Nanobody variants against Leptospira ryugenii TolC

The target is the outer membrane protein TolC from Leptospira ryugenii, possibly a single domain of it.

Target sequence: MKIDEALQIMQSSLDSLKESEVIKVSIKVTPELVLLGKGSPFDSLGFVTLMTEMEDRMSRLTGQDIFFNIMEVSNFNIDNPFLSAQAFGEYMISLV

Starting nanobody, numbered sequentially along the chain: EVQLVESGGGLVQAGGSLRLSCVASGIIVQYSFLAWYRQPPGNERDWVATIFRRNIGYADSVKGRFTVSRDNAKNTLYLQMNSLEPEDTATYYCWDLFDEIWGQGTLVTVSS

Structure prediction before any mutation:
Amino acid sequence: MKIDEALQIMQSSLDSLKESEVIKVSIKVTPELVLLGKGSPFDSLGFVTLMTEMEDRMSRLTGQDIFFNIMEVSNFNIDNPFLSAQAFGEYMISLV
Amino acid sequence: EVQLVESGGGLVQAGGSLRLSCVASGIIVQYSFLAWYRQPPGNERDWVATIFRRNIGYADSVKGRFTVSRDNAKNTLYLQMNSLEPEDTATYYCWDLFDEIWGQGTLVTVSS
Repeated sequence: MKIDEALQIMQSSLDSLKESEVIKVSIKVTPELVLLGKGSPFDSLGFVTLMTEMEDRMSRLTGQDIFFNIMEVSNFNIDNPFLSAQAFGEYMISLV
Repeated sequence: EVQLVESGGGLVQAGGSLRLSCVASGIIVQYSFLAWYRQPPGNERDWVATIFRRNIGYADSVKGRFTVSRDNAKNTLYLQMNSLEPEDTATYYCWDLFDEIWGQGTLVTVSS
């Protein structure tokens, strides 16, 4: 899986969240989009639902049971938590 | 309004156990990114444990002795502390990452 494919999985997941009204606005995925931390557009329900939607899409595409663990993302620091779409996309690649 | 209220602290002898509680209102614990921190006397606040979805993390100093958990029906976060040592003496805080809210803290004193 390449980074563009990981970011597209994120985009498709966000479009689904907007369609189901879990999030109230359409969100364009860029590498700089903040998923968690300062500048994130997500509340806790939005973030959890996004994580679940992406896990489901990746599991269907790869035939594997994909479960994310944010604590395993490279350079994630619980004392200053921050996840960009780029960093998370790289993590998604590492799982397949 | 988001509020986190810790309880269960007290005086305990080394080797003993305590269970801390953090009752939340204004958030749903099931969907929250929650952590326990502690502040030893005269020191900075240190991360202890985190729970988010099915994932749990612990600081090396407490791994194997402390267990974080939650009860979604009671909207409560727990910290079970076993094999307590004097170095575990601190004020323990629960913390909510998404709202950036701290509880008031509960004091744990472990005597030798």

All structures and binding outcomes here come from computation, and nothing has been measured.

F33L, in CDR1, gives a predicted gain over the starting design. The binder's Phe33 lies against the target's Ile70, Phe76 and Ile78, whereas the smaller Leu33 only grazes target Leu36 and Ile70. The side chain stays hydrophobic but touches less, so the contacts do not explain the gain. This variant becomes the reference, the best design so far and the base for further edits.

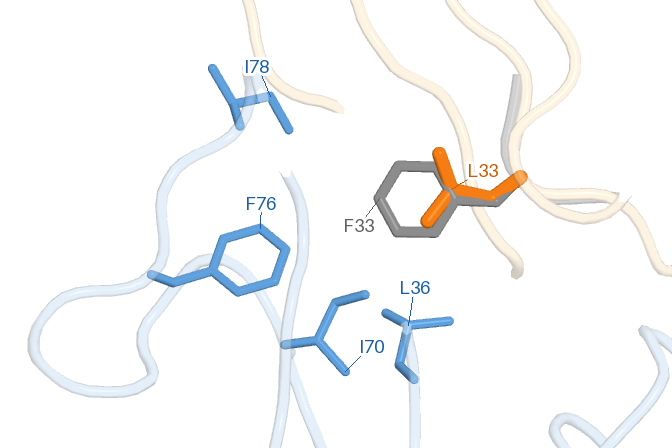
F33L near target Leu36, Ile70, Phe76 and Ile78, with the old side chain in gray, the new one in orange and target residues in blue. Each close-up shows one of several predicted models, with close polar atoms joined by dashes; only those that persist from model to model count as bonds in the text.

L33T/R53K is computed to be strongly unfavorable, and no reliable complex emerges. In the reference, Leu33 sits lightly against the target, while Arg53 in CDR2 rests on target Val48 and Met51 and forms a salt bridge with Glu55. Threonine is smaller and more polar than leucine, and lysine keeps arginine's charge but lacks its broad guanidinium group. Either edit could be responsible, and neither is kept.

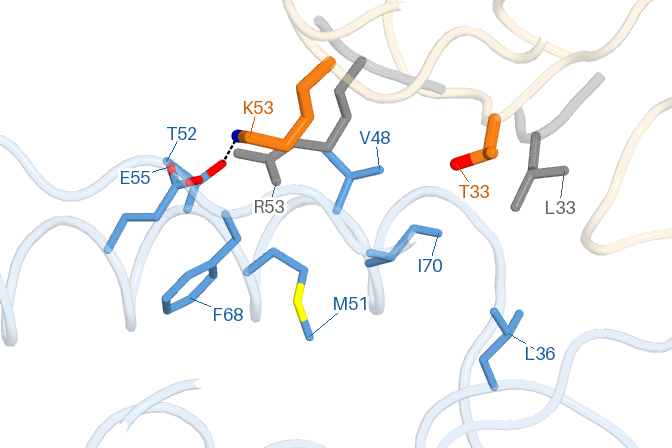
L33T/R53K with target Leu36, Val48, Met51, Glu55 and Ile70.

With F98Y, in CDR3, computed binding goes down sharply. The binder's Phe98 nestles among the target's Leu36, Asp43, Ser44 and Phe47, but with tyrosine the nanobody cannot be placed with confidence. The only addition is a hydroxyl, which suggests that the site has no room or no hydrogen-bond partner for it. Phe98 stays.

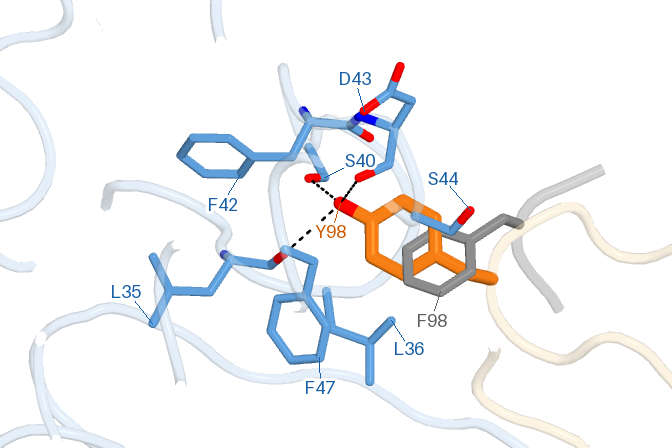
F98Y among target Leu36, Asp43, Ser44 and Phe47.

G57A, in CDR2, is predicted to be beneficial. Both glycine and alanine just brush the target's Met71. Elsewhere, binder Arg53 loses its contact with target Val48, and binder Asn55 loses a hydrogen bond to the backbone of target Phe68. These changes do not account for a gain, though alanine may help by restricting the nanobody's backbone. The reference now carries F33L/G57A.

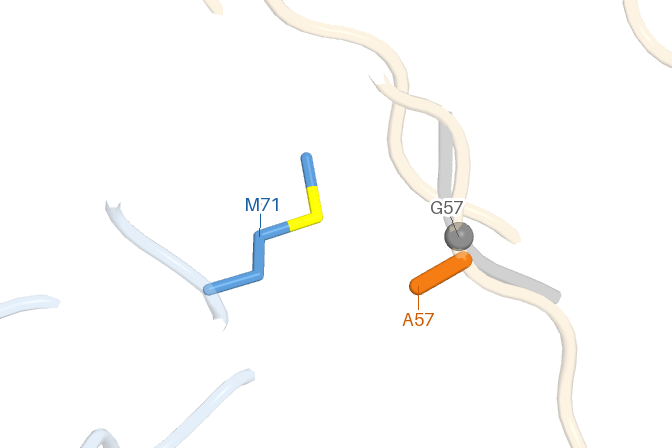
G57A beside target Met71.

R53A/F98G brings a large predicted loss and leaves the binding mode uncertain. Alanine cannot form Arg53's salt bridge with target Glu55, and glycine removes the ring that sits against target Leu36, Asp43, Ser44 and Phe47. Losing both probably leaves too little to anchor the nanobody, but their separate costs cannot be read from this variant. Both edits are dropped.

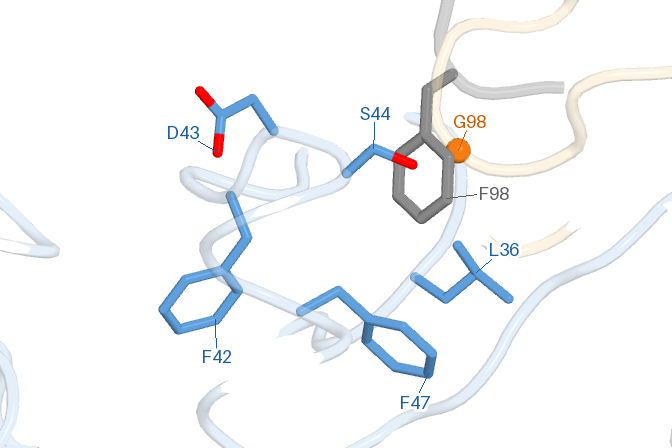
The F98G edit with target Leu36, Asp43, Ser44 and Phe47.

L33I is expected to reduce affinity. Where Leu33 skims the target's Leu36 and Ile70, Ile33 presses against Leu36 and Phe47. The binder's Trp47 and Ala57 also settle onto target Met71, and its Arg53 gains a hydrogen bond to the backbone of target Phe68. The added contacts leave the loss unexplained, although a side chain that branches next to the backbone may fit poorly here. The reference keeps Leu33.

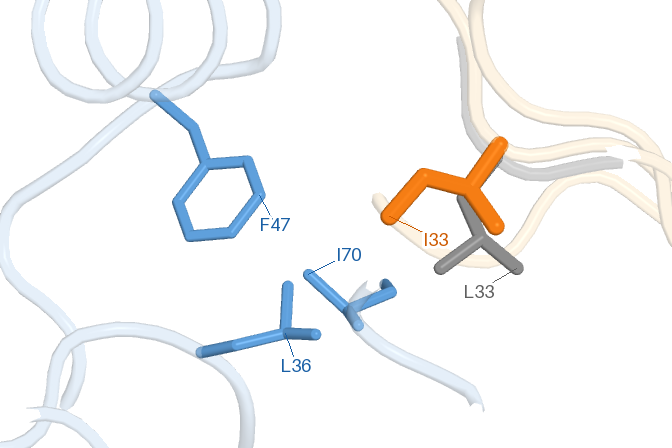
L33I near target Leu36, Phe47 and Ile70.

R53S is predicted to be highly deleterious. The binder's Ser53 makes a hydrogen bond to target Thr52, but the salt bridge with Glu55 is gone. Binder Tyr31 also loses target Val48, and binder Thr50 loses Met71 and Ile78. Closer packing by the nanobody's Leu33 and Tyr37 does not compensate. A short polar group seems a poor substitute for arginine's reach and charge, and Arg53 is retained.

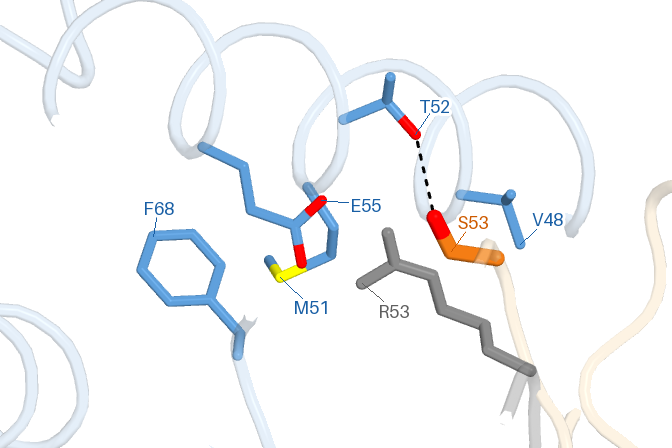
R53S with target Val48, Met51, Thr52 and Glu55.

F52L, in CDR2, is expected to reduce affinity greatly. The binder's Phe52 spans the target's Phe47, Val48 and Ile70, while Leu52 reaches only Ile70. Target Val48 also loses its contact with binder Tyr31, though it regains one with Arg53. Leucine is hydrophobic too, so the patch probably needs the size and flat face of the ring. The reference is unchanged.

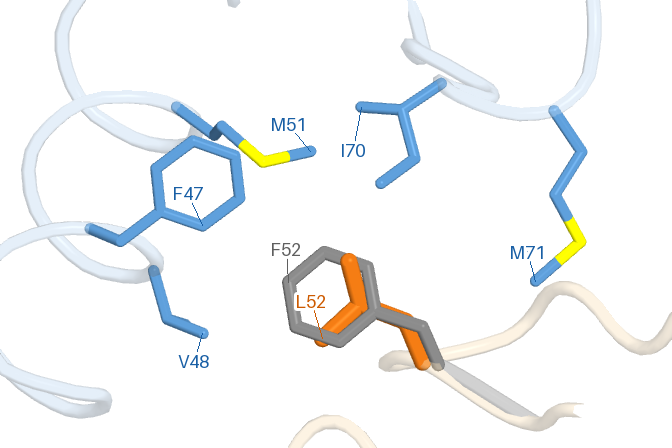
F52L against target Phe47, Val48 and Ile70.

For L33Y/I56T, computed binding goes up. Tyr33 replaces leucine's glancing contacts with packing against the target's Ile70, Phe76 and Pro81. In CDR2, Thr56 has only marginal contact with target Met71, as Ile56 does. Binder Arg53 gains a contact with target Met51 and a hydrogen bond to Thr52, and binder Arg54 gains a salt bridge with Glu55. Fuller packing and these polar links plausibly help, but neither edit can be credited alone. Both join G57A in the new reference.

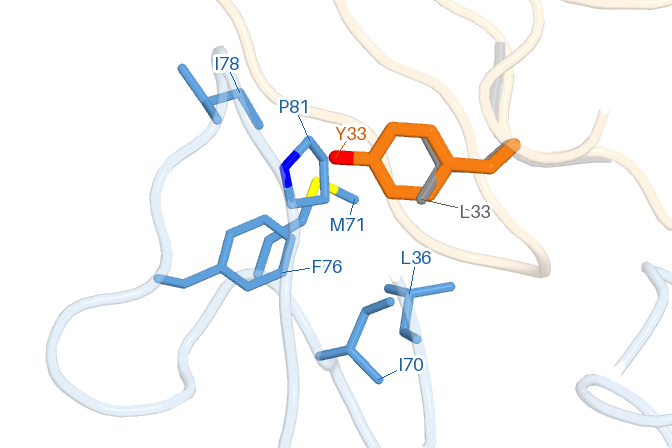
The L33Y edit with target Leu36, Ile70, Phe76 and Pro81.

F52H produces a large predicted loss, with no dependable pose. Histidine keeps a flat ring where Phe52 meets the target's Phe47, Val48 and Ile70, but that ring is smaller and carries two nitrogens. These nonpolar target side chains offer no hydrogen-bond partners, so burying histidine there is probably costly. The edit is discarded.

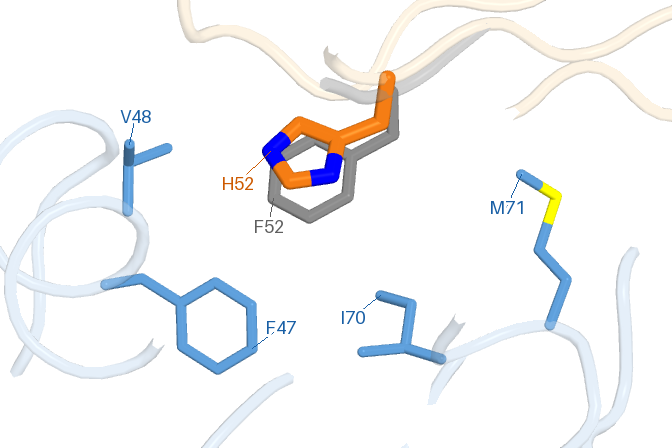
F52H, laid onto the reference pose, with target Phe47, Val48 and Ile70.

L97D, in CDR3, is computed to be very unfavorable. The binder's Leu97 touches both Leu36 and Pro81 in the target's loops, and Asp97 keeps only Pro81. Binder Trp95 loses its own contact with Pro81, while Tyr33 gains a hydrogen bond to the backbone of target Ile78. The likely cost is a shorter, charged side chain on a nonpolar surface. Leu97 stays.

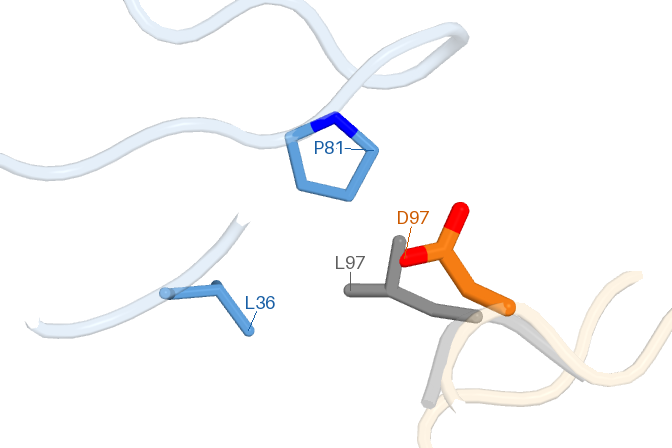
L97D beside target Leu36 and Pro81.

F52N is predicted to be strongly deleterious, and the complex is not modelled with any certainty. Asparagine puts a small polar amide where Phe52 covers the target's Phe47, Val48 and Ile70. Together with the leucine and histidine variants, this suggests that the position needs both bulk and a nonpolar surface. Phe52 remains in the reference.

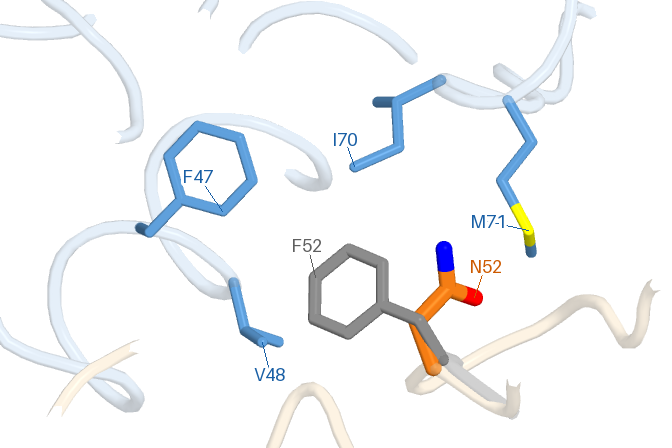
F52N, superimposed on the reference pose, with target Phe47, Val48 and Ile70.

Computed binding falls steeply with Y33F/L97E. Phe33 keeps tyrosine's contacts with the target's Ile70, Phe76 and Pro81 and adds Leu36, while Glu97 keeps Pro81 but gives up Leu36. Binder Tyr31 loses target Ser44, and binder Trp95 loses Pro81. The resemblance to L97D points toward the acidic side chain, although a cost from removing the tyrosine hydroxyl cannot be excluded. Neither edit is carried forward.

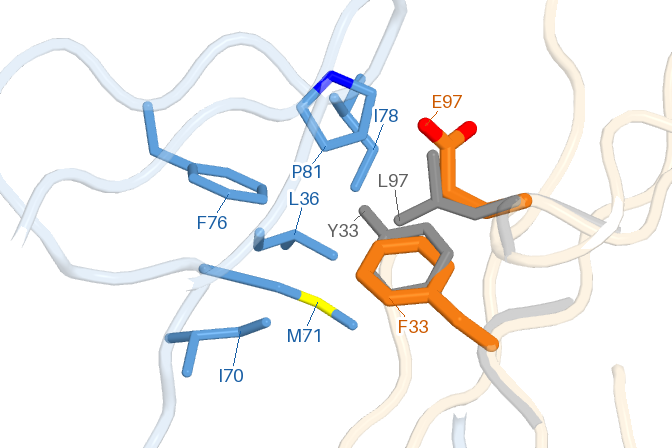
Y33F/L97E with target Leu36, Ile70, Phe76 and Pro81.

Y33T is expected to weaken binding severely and yields no trustworthy pose. Threonine is probably too short to cover the target's Ile70, Phe76 and Pro81 as Tyr33 does, and it branches next to the backbone, as isoleucine does. This result also makes threonine a plausible contributor to the predicted loss with L33T/R53K. Tyr33 is kept.

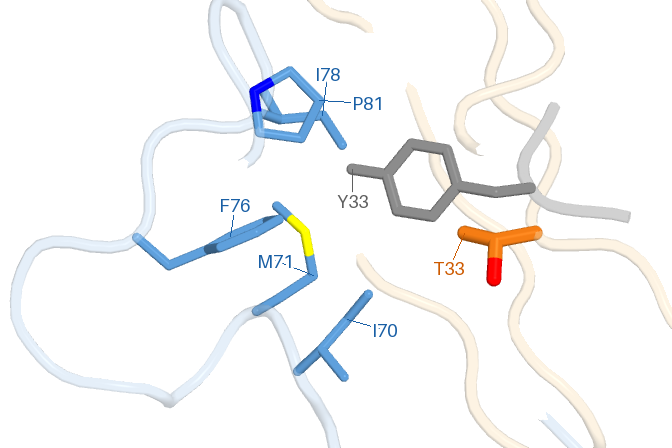
Y33T near target Ile70, Phe76 and Pro81.

L97P is computed to be unfavorable. Pro97 holds on to the target's Pro81 but not Leu36, and binder Trp95 loses Pro81. The neighboring Phe98 trades target Asp43 and Ser44 for Gly37 and Pro81, while binder Tyr33 gains a hydrogen bond to the backbone of target Ile78. Proline may reshape CDR3, though it costs less than aspartate, perhaps because it is uncharged. The reference stands.

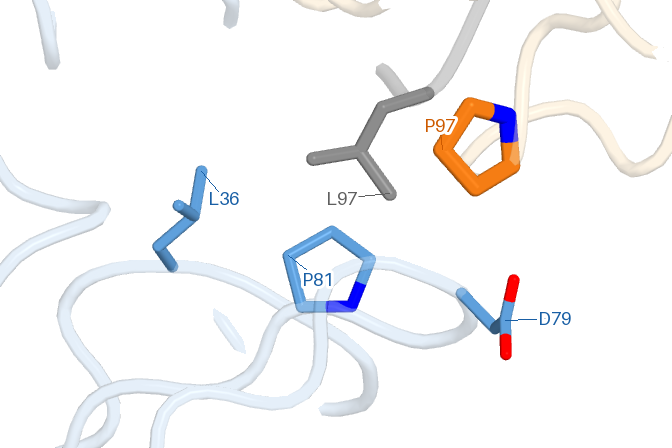
L97P with target Leu36, Asp79 and Pro81.

R53I gives a predicted loss. Ile53 keeps arginine's contact with the target's Val48 but lacks the packing against Met51, the hydrogen bond to Thr52 and the salt bridge with Glu55. Binder Tyr31 also loses target Ser44. The drop is smaller than that for serine on an earlier reference, which suggests that arginine's nonpolar stem contributes alongside its charged tip. Arg53 stays.

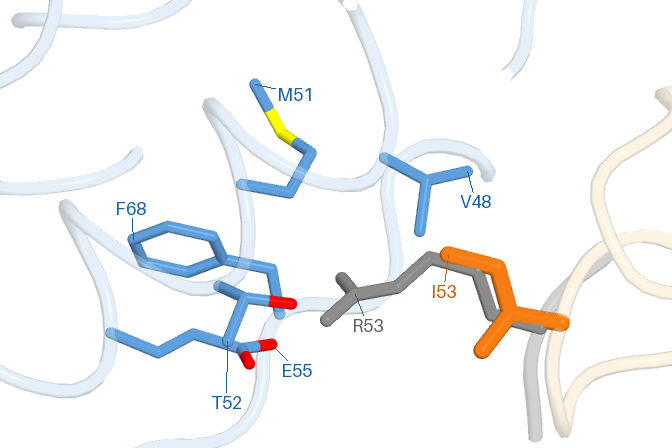
R53I with target Val48, Met51, Thr52 and Glu55.

L97I is predicted to be deleterious. Ile97 touches the target's Leu36 and Pro81 just as Leu97 does, so the contacts offer no explanation. The two isomers differ in where they branch, and leucine's shape may simply fit better. The edit is not adopted.

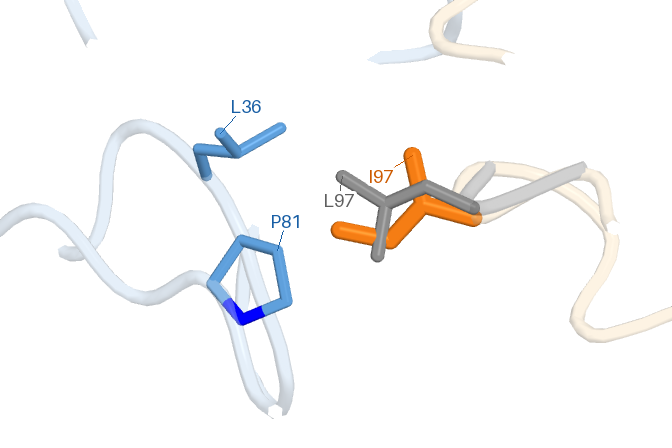
L97I beside target Leu36 and Pro81.

The best design overall is the reference reached with L33Y/I56T. It differs from the start by F33Y/I56T/G57A, shows a large predicted gain over it, and has a confidently modelled interface.

Final sequence: EVQLVESGGGLVQAGGSLRLSCVASGIIVQYSYLAWYRQPPGNERDWVATIFRRNTAYADSVKGRFTVSRDNAKNTLYLQMNSLEPEDTATYYCWDLFDEIWGQGTLVTVSS

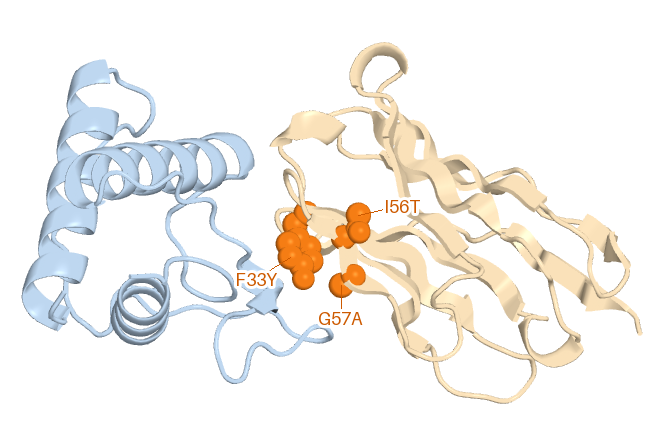
The whole final complex, with the target in pale blue, the binder in pale orange and the side chains that differ from the start as orange spheres.

Against this target, the predictions favor a largely hydrophobic interface supported by a few polar links. Phenylalanine is preferred at binder position 52, over target Phe47, Val48 and Ile70, and at position 98, against target Leu36, Asp43, Ser44 and Phe47. Position 53 favors arginine, which combines packing on target Val48 and Met51 with polar bonds to Thr52 and Glu55. Position 97 favors leucine, against target Leu36 and Pro81.

At binder position 33, the best design uses tyrosine to cover target Ile70, Phe76 and Pro81, in combination with Thr56. Leucine outperforms phenylalanine there in the starting design, so a ring alone is no guarantee. Alanine is favored over glycine at position 57. The binder's Tyr31, Tyr37, Trp47, Thr50, Arg54, Asn55 and Trp95 also contact the target, including a hydrogen bond from Tyr37 to target Asp79 and a salt bridge from Arg54 to target Glu55, but their preferences are untested.

The predictions argue against smaller or polar side chains at binder position 52, an added hydroxyl at 98, shorter uncharged residues at 53, threonine or isoleucine at 33, and acids, proline or isoleucine at 97. Even conservative swaps can lower predicted affinity on this surface, and extra contacts do not always raise it.